Biochemist: A histidine stands out in the site on this target, the Hpt domain protein from Oceanospirillales, whose family relays phosphoryl groups through histidine.

The target sequence is: MLNLESLHEMVGNDPDMVKELLGQFIETTQDDMRNLQDAIAAGNTRDVAGLAHRIKGSCFVVGASQLAEFADLLERDGREDNASRFDDLSSKIAAEFQQVLNAIDKLR

The starting nanobody, our first template, is: QVQLVESGGGLVQAGGSLRLSCAASGSIPGFLALGWYRQAPGKQRELVAAIFHAGIIVYADSVKGRFTLSRDNAKNTVYLQMNSLKPEDTAVYYCNVRLSRSYWGQGTQVTVSS

Here is the predicted structure of the unmutated complex.
């Protein structure tokens, strides 16, 4: 789910600025998710943690709290060198990102 | 606890340039946003430029192409390069960092004469 309250506190209600920030969020998160899949395939748990951390922070900016929650769990697992949930958590991240994209698309 | 100190304001003719600096006295790892706001007399404070987490940078439309936000991580400092200044850029400029809440500097005056 998407809550724009924090974003509006930072950038105000200018619809062009909100759209620009959301567009950059989409681009950077898609890049991070692609790199995340590469890191999982390579077994690089440190990179998984770093990429999950980036996704989590971007989610806090736009108010994507459920996506941030999945990214937080993945970050913690990566830091603990625990790959046992990587496939499950990455699938949940991808599904929730799609829900966030749908929510962004319906803003109007 | 974060303290922010702005500097670099002043009086400049239209078309001129200024560079604002904001030095943070505390650690700011994990910030959500870091940047500059401004407030002209009788107006609401507005975002000028900010760097968000993951390197997302946003500028107000009125300053795009004229202002550039940058950081010097070694000095824990953020800069706002302001070129092609206009009288409507006249305002008090505030540095801001957003963690769980916002922290503000005391502001630096920028005055652009026509």
């Amino acid at each position: 789910m998407l809550n724009l309250e924090s974003l509006h506190e930072m950038v105000g209600n200018d619809p062009d600025m909100v759209k620009e920030l959301l567009g950059q969020f989409i681009e950077t998160t898609q890049d991070d998710m692609r790199n995340l899949q590469d890191a999982i395939a390579a077994g690089n748990t440190r990179d998984v943690a770093g990429l999950a951390h980036r996704i989590k922070g971007s989610c806090f900016v736009v108010g994507a709290s459920q996506l941030a929650e999945f990214a937080d769990l993945l970050e913690r697992d990566g830091r603990e060198d625990n790959a046992s949930r990587f496939d499950d958590l990455s699938s949940k991240i991808a599904a929730e990102f799609q829900q966030v994209l749908n929510a962004i698309d319906k803003l109007r | 606890q974060v303290q922010l100190v702005e500097s670099g304001g002043g009086l400049v003719q239209a078309g001129g340039s200024l560079r604002l600096s904001c030095a943070a006295s505390g650690s700011i790892p994990g910030f959500l946003a870091l940047g500059w706001y401004r407030q002209a007399p009788g107006k609401q404070r507005e975002l000028v430029a900010a760097i968000f987490h993951a390197g997302i940078i946003v500028y107000a439309d009125s300053v795009k192409g004229r202002f550039t936000l940058s950081r010097d991580n070694a000095k824990n400092t953020v800069y706002l390069q302001m070129n092609s200044l206009k009288p409507e850029d006249t305002a008090v400029y505030y540095c801001n960092v957003r963690l769980s809440r916002s922290y503000w500097g005391q502001g630096t005056q920028v005055t652009v004469s026509s």

How does it sit?

Structural biologist: Every structure and binding effect here is inferred by computation, not observed. Numbering runs sequentially along each chain, with no antibody scheme, and both chains have a His53. The nanobody lies across target helices, using all three CDR loops and some framework. Every replacement is in the nanobody, and each round is compared with the template, the best design so far.

Biochemist: What comes of phenylalanine in place of Leu32 and leucine in place of Ile57?

Structural biologist: The pair is predicted to weaken binding greatly. In the template, Leu32 in CDR1 rests against target Phe60, and the backbone of Ile57 in CDR2 hydrogen-bonds to target Gln24. The variant has no reliable placement, so contacts cannot explain the loss.

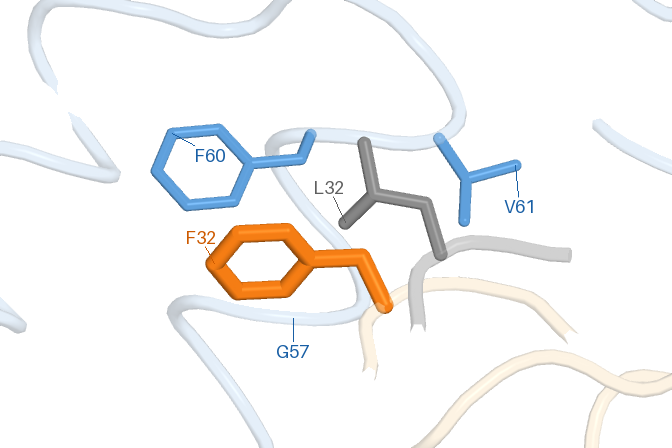
Phenylalanine in place of Leu32 near target Gly57, Phe60 and Val61, with the old side chain gray, the new one orange and target residues blue. Throughout, dashed lines are the polar contacts of just the one model drawn; the text goes by what most predictions agree on, which may be fewer bonds.

Biochemist: And asparagine in place of Leu32, leucine in place of Ile56 and valine in place of Ile57?

Structural biologist: These are predicted to weaken binding. Ile56 in CDR2 normally lies against target Gln24 and Phe25. A polar residue at 32 may suit target Phe60 poorly, but the new pose is too uncertain to tell.

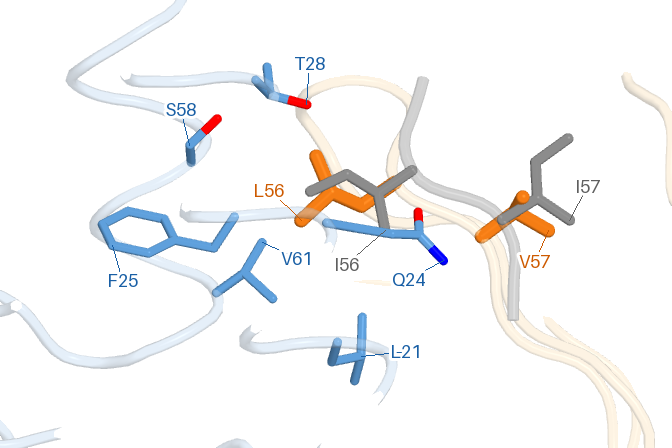
Leucine in place of Ile56 and valine in place of Ile57, near target Leu21, Gln24 and Phe25.

Biochemist: Phenylalanine in place of Ala33, with valine in place of Ile56?

Structural biologist: Binding is predicted to weaken sharply. Ala33 in CDR1 only grazes target Met10. A ring might crowd that spot, and valine has less reach than isoleucine, but no dependable pose supports either guess.

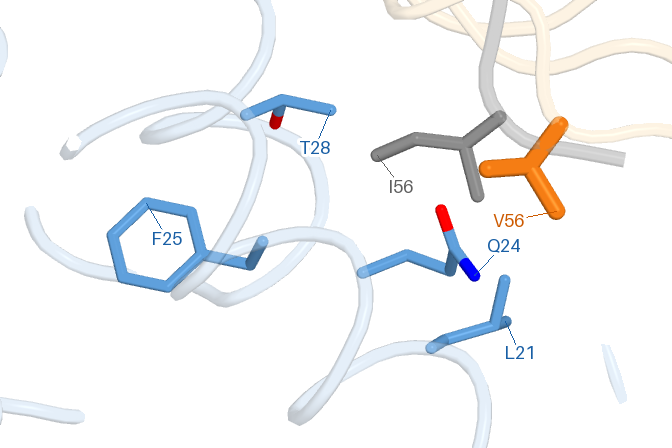
Valine in place of Ile56, near target Leu21, Gln24, Phe25 and Thr28.

Biochemist: What about arginine in place of His53 and glycine in place of Ile56?

Structural biologist: They too are predicted to weaken binding greatly, and the placement is again uncertain. The nanobody's His53, in CDR2, lies against target Arg54 and Gly57, so arginine could meet a like charge. Glycine leaves no side chain for target Phe25.

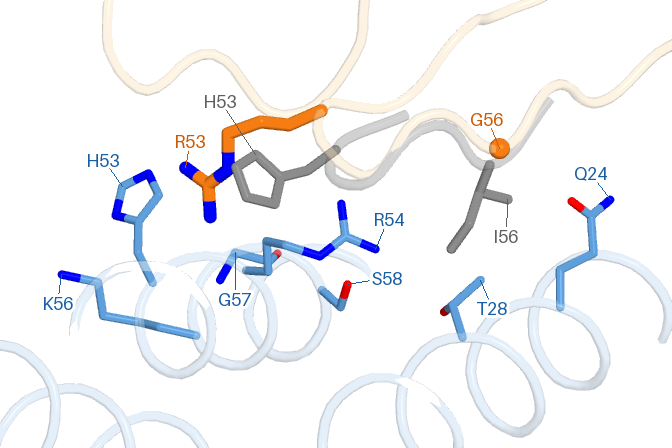
Arginine in place of His53 and glycine in place of Ile56, laid onto the template's pose near target Gln24, Arg54 and Gly57.

Biochemist: Leucine in place of His53, phenylalanine in place of Ile56 and tyrosine in place of Arg98?

Structural biologist: The prediction is weaker binding. Phe56 adds contact with target Leu21, Thr28 and Ser58, but Leu53 merely brushes target Gly57, and Val58 loses target Met17. In CDR3, Tyr98 trades a salt bridge with target Glu9 for hydrogen bonds to it and target Ser6. The losses may outweigh the gains.

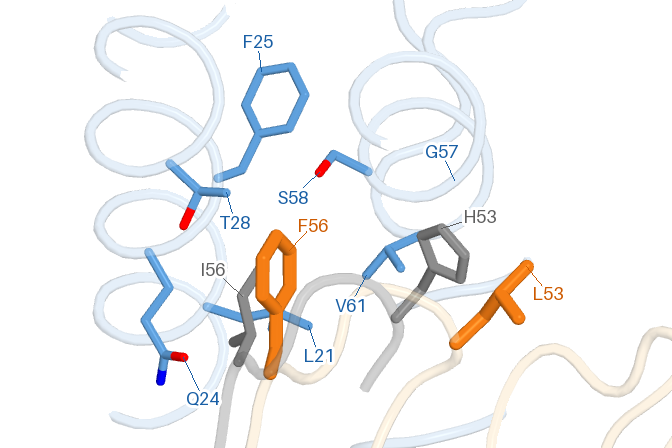
Phenylalanine in place of Ile56 and leucine in place of His53, near target Leu21, Phe25 and Gly57.

Biochemist: Glutamine in place of Leu32 and isoleucine in place of Val58?

Structural biologist: Together they are predicted to weaken binding. Gln32 still meets target Phe60, though an amide is probably a poorer partner for that ring. Ile58 in CDR2 keeps target Met17 and Leu21 and adds Glu20, whose charge it cannot satisfy. The nanobody's His53 loses target Arg54.

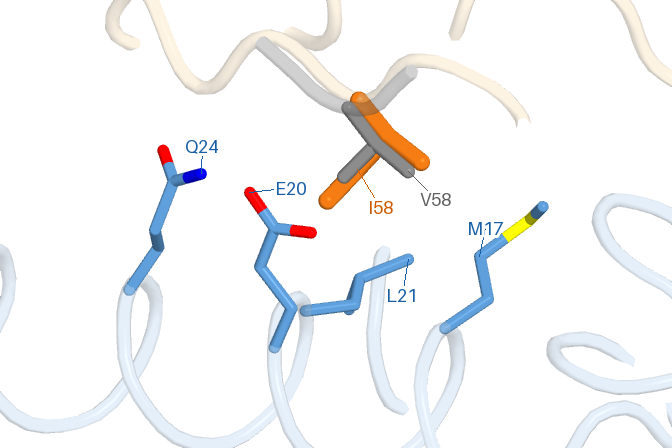
Isoleucine in place of Val58, near target Met17, Glu20 and Leu21.

Biochemist: Phenylalanine in place of His53 and threonine in place of Ile57?

Structural biologist: Predicted binding is essentially unchanged, and the template stays. Phe53 keeps target Arg54 and Gly57 and adds target His53. Thr57 retains the hydrogen bond to target Gln24, which uses the backbone and needs no particular side chain.

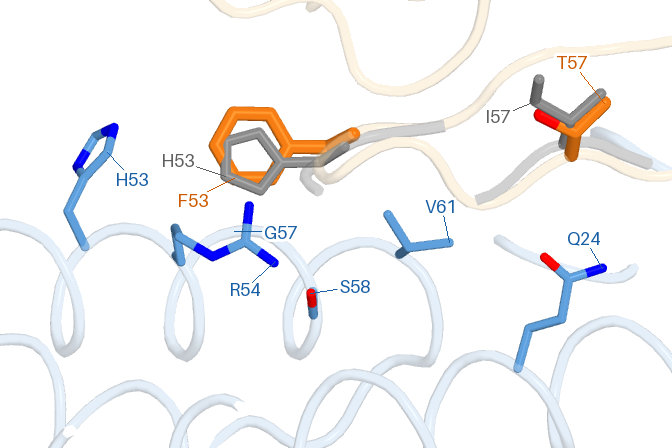
Phenylalanine in place of His53 and threonine in place of Ile57, near target Gln24, His53, Arg54 and Gly57.

Biochemist: Aspartate in place of Gly30 and serine in place of Tyr59?

Structural biologist: This pair is predicted to strengthen binding and becomes the template. Gly30 in CDR1 has no lasting contact, whereas Asp30 hydrogen-bonds to target His53, a natural partner for a carboxylate. Leu32 also gains target Val61. Ser59, like the tyrosine, only skims target Met17 and Glu20. The new bond is a plausible cause, though neither replacement is tested alone.

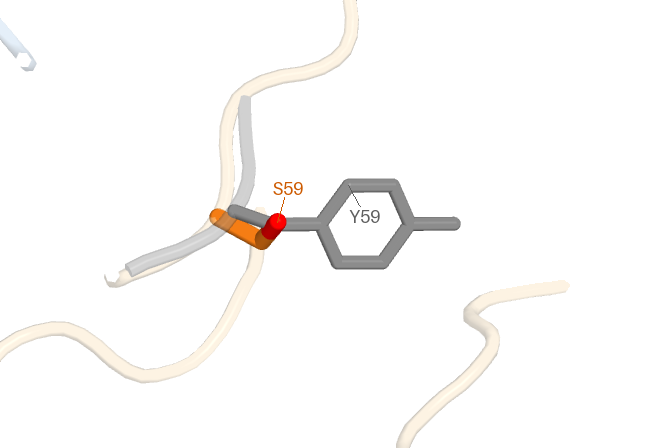
Serine in place of Tyr59, with no target residue close enough to be drawn.

Biochemist: Leucine in place of Phe52 and threonine in place of Ile57?

Structural biologist: That is predicted to weaken binding severely. Phe52 in CDR2 spans a hydrophobic patch of target Met10, Val11, Leu21 and Val61, while leucine reaches only the latter two. Leu32 also loses target Val61, and the nanobody's His53 loses target Arg54. Thr57 keeps its backbone bond, so I suspect the missing ring.

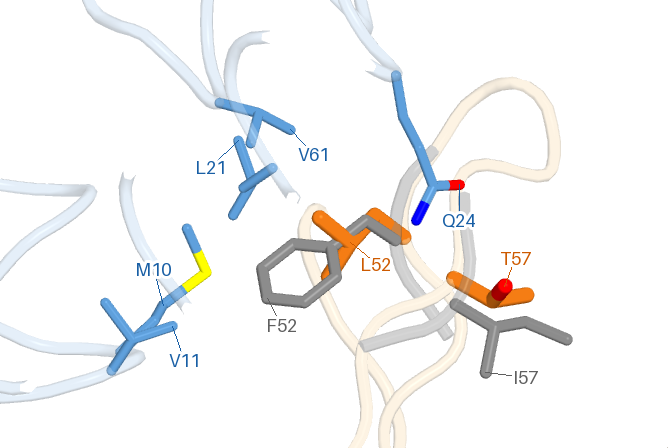
Leucine in place of Phe52 and threonine in place of Ile57, near target Met10, Val11, Leu21, Gln24 and Val61.

Biochemist: Tyrosine in place of both His53 and Ile56, with threonine in place of Ile57?

Structural biologist: Binding is expected to weaken. Tyr53 hydrogen-bonds to target His53 but leaves target Gly57, Tyr56 adds target Leu21 and Thr28, and Thr57 holds its bond. Yet Leu32 loses target Val61 and Phe52 loses target Val11, so the bulky rings may unseat their neighbours.

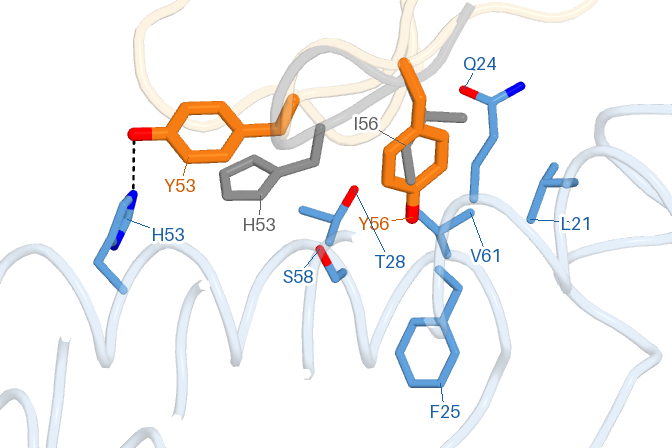
Tyrosine in place of Ile56 and His53, near target Leu21, Phe25, Thr28 and His53.

Biochemist: Tyrosine in place of His53 with glutamine in place of Ile56?

Structural biologist: These are predicted to weaken binding greatly. Tyr53 lies against target His53, Arg54 and Gly57, but Gln56 keeps only target Gln24, giving up Phe25, and Leu32 loses target Val61. The surface facing position 56 seems to need a nonpolar partner.

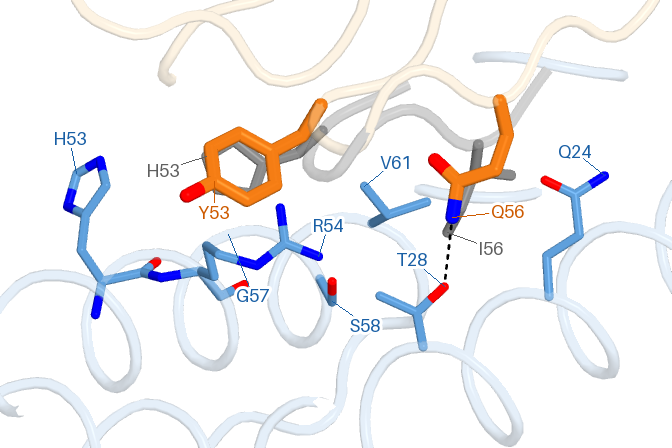
Tyrosine in place of His53 and glutamine in place of Ile56, near target Gln24, His53 and Arg54.

Biochemist: Methionine in place of Ile56 and threonine in place of Ile57?

Structural biologist: They are predicted to strengthen binding, and both enter the template. Met56 keeps target Gln24 and Phe25 and extends to Leu21, Ser58 and Val61. Thr57 preserves the backbone bond, and Val58 gains target Glu20. A flexible, unbranched chain may fit this surface better than rings or branched chains, though the credit belongs to the pair.

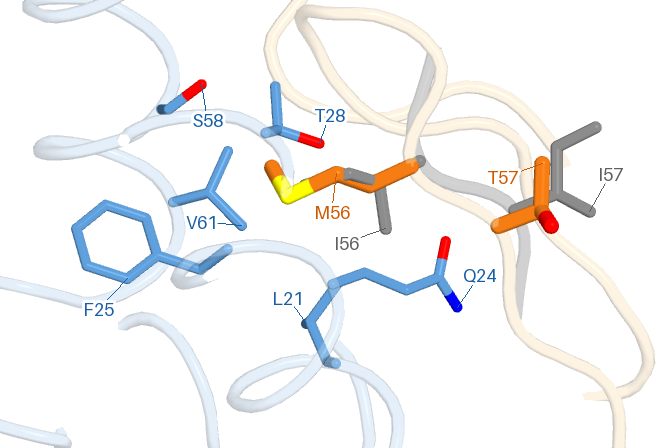
Methionine in place of Ile56 and threonine in place of Ile57, near target Leu21, Gln24, Phe25, Ser58 and Val61.

Biochemist: Arginine in place of His53 and threonine in place of Gly55?

Structural biologist: Here binding is predicted to weaken. Arg53 leaves target Arg54 and hydrogen-bonds to target His53, while Asp30 loses that bond, suggesting competition. Thr55, like glycine, hardly reaches target Gln24. Leu32 gains target Met10, but Phe52 loses target Val11 and Val58 loses target Glu20.

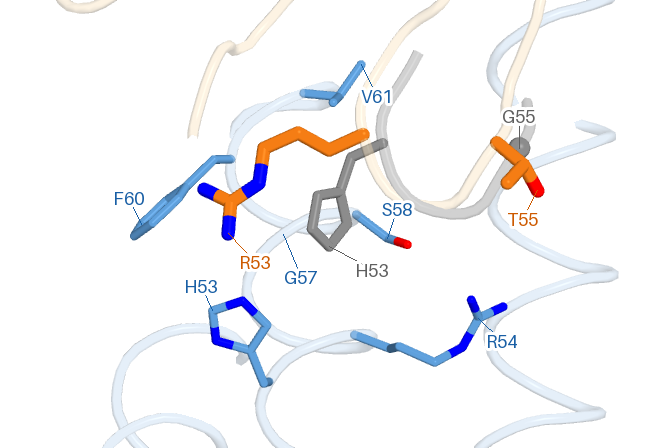
Arginine in place of His53 and threonine in place of Gly55, near target His53, Arg54 and Gly57.

Biochemist: Serine in place of Pro29, leucine in place of Ala33 and asparagine in place of Val58?

Structural biologist: The trio is predicted to strengthen binding and is carried forward. Ser29, like proline, makes no persistent contact. Leu33 settles against target Met10, which alanine only grazed, and Leu32 gains target Gly57. Asn58 gives up target Leu21, but its amide hydrogen-bonds to target Glu20 and the backbone of Met17, as valine's side chain cannot. Both packing and polar pairing may contribute.

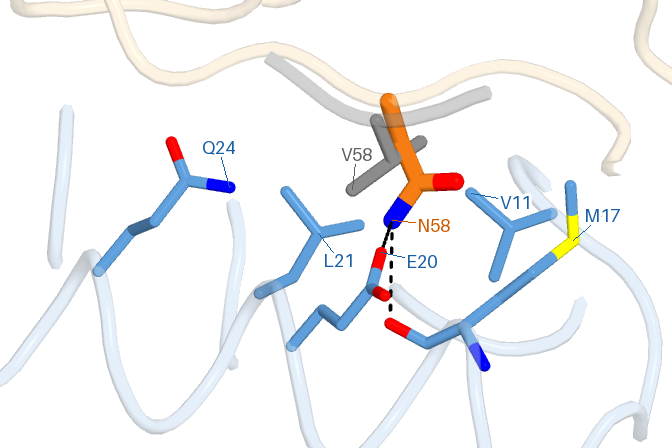
Asparagine in place of Val58, near target Met17, Glu20 and Leu21.

Biochemist: Glutamine in place of His53 and methionine in place of Asn58?

Structural biologist: They are predicted to weaken binding. Met58 touches target Val11, Met17, Glu20 and Leu21 but forfeits asparagine's hydrogen bonds, and Gln53 loses target Arg54. Although Arg98 lies more snugly against target Glu9, Asp30 loses its bond, Leu32 leaves target Gly57, and Tyr37 no longer packs against target Met10. Broader contact at 58 apparently fails to compensate.

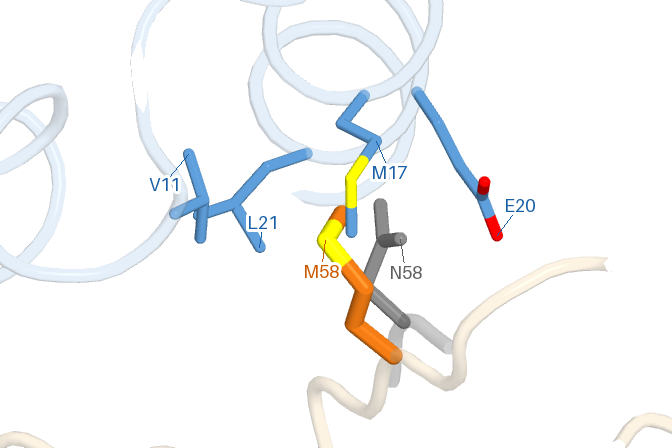
Methionine in place of Asn58, near target Val11, Met17, Glu20 and Leu21.

Biochemist: Isoleucine in place of Phe52 and leucine in place of Arg98?

Structural biologist: Predicted binding weakens greatly, and the nanobody adopts a different pose. Ile52 moves from the hydrophobic patch to target Met17 and Glu20, while Leu98 leaves target Glu9 and Met10 for Val61. The ring and the salt bridge may both help fix the orientation.

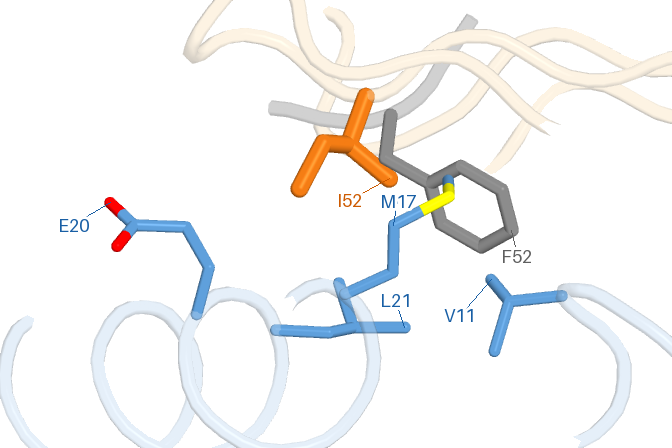
Isoleucine in place of Phe52, with the old binder laid onto the new pose, near target Val11, Met17, Glu20 and Leu21.

Biochemist: Serine in place of Asp30, alanine in place of Leu32 and serine in place of Phe52?

Structural biologist: These are predicted to weaken binding drastically. No trustworthy pose emerges, but they remove the carboxylate facing target His53 and much of the hydrophobic bulk facing target Met10, Phe60 and Val61.

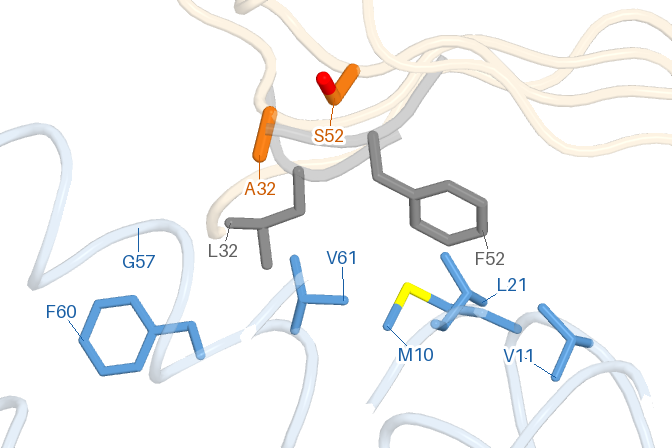
Serine in place of Phe52 and alanine in place of Leu32, laid onto the template's pose near target Met10, Leu21, Phe60 and Val61.

Biochemist: Which design comes out best?

Structural biologist: The template carrying Ser29, Asp30, Leu33, Met56, Thr57, Asn58 and Ser59. It has a confidently modelled interface and is predicted to bind far more strongly than the start.

Its sequence is: QVQLVESGGGLVQAGGSLRLSCAASGSISDFLLLGWYRQAPGKQRELVAAIFHAGMTNSADSVKGRFTLSRDNAKNTVYLQMNSLKPEDTAVYYCNVRLSRSYWGQGTQVTVSS

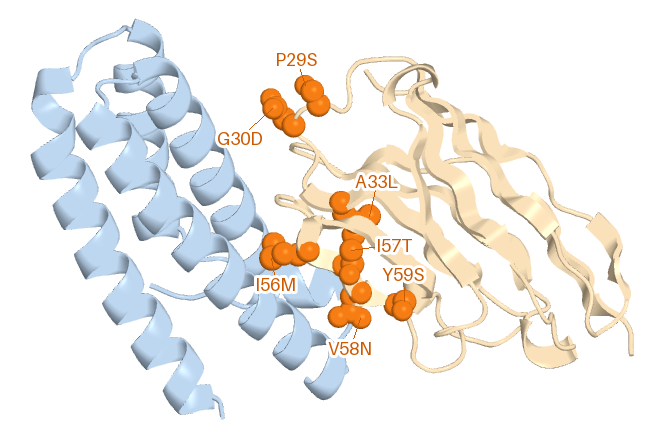
The final complex, with the target pale blue, the nanobody pale orange and side chains that differ from the start as orange spheres.

Biochemist: So what does this target want from a binder?

Structural biologist: The predictions favor a hydrophobic centre. That means an aromatic Phe52 over target Met10, Val11, Leu21 and Val61, Leu32 against target Phe60, Leu33 and framework Tyr37 against target Met10, framework Leu47 against target Val11 and Met17, and a flexible Met56 reaching target Phe25.

Around it they favor matched polar partners: Asp30 for target His53, Asn58 for target Glu20 and the Met17 backbone, and salt bridges from Lys64 to target Glu20 and Arg98 to target Glu9. Position 57 contributes its backbone, and position 53 suits histidine or perhaps phenylalanine.

Since replacements always come in groups, the warnings are inferences: avoid shrinking Phe52, removing the charge at 98, putting polar residues at 32 or 56, or crowding 53 and 56 with bulky side chains. Extra contact does not appear to pay when neighbours lose theirs.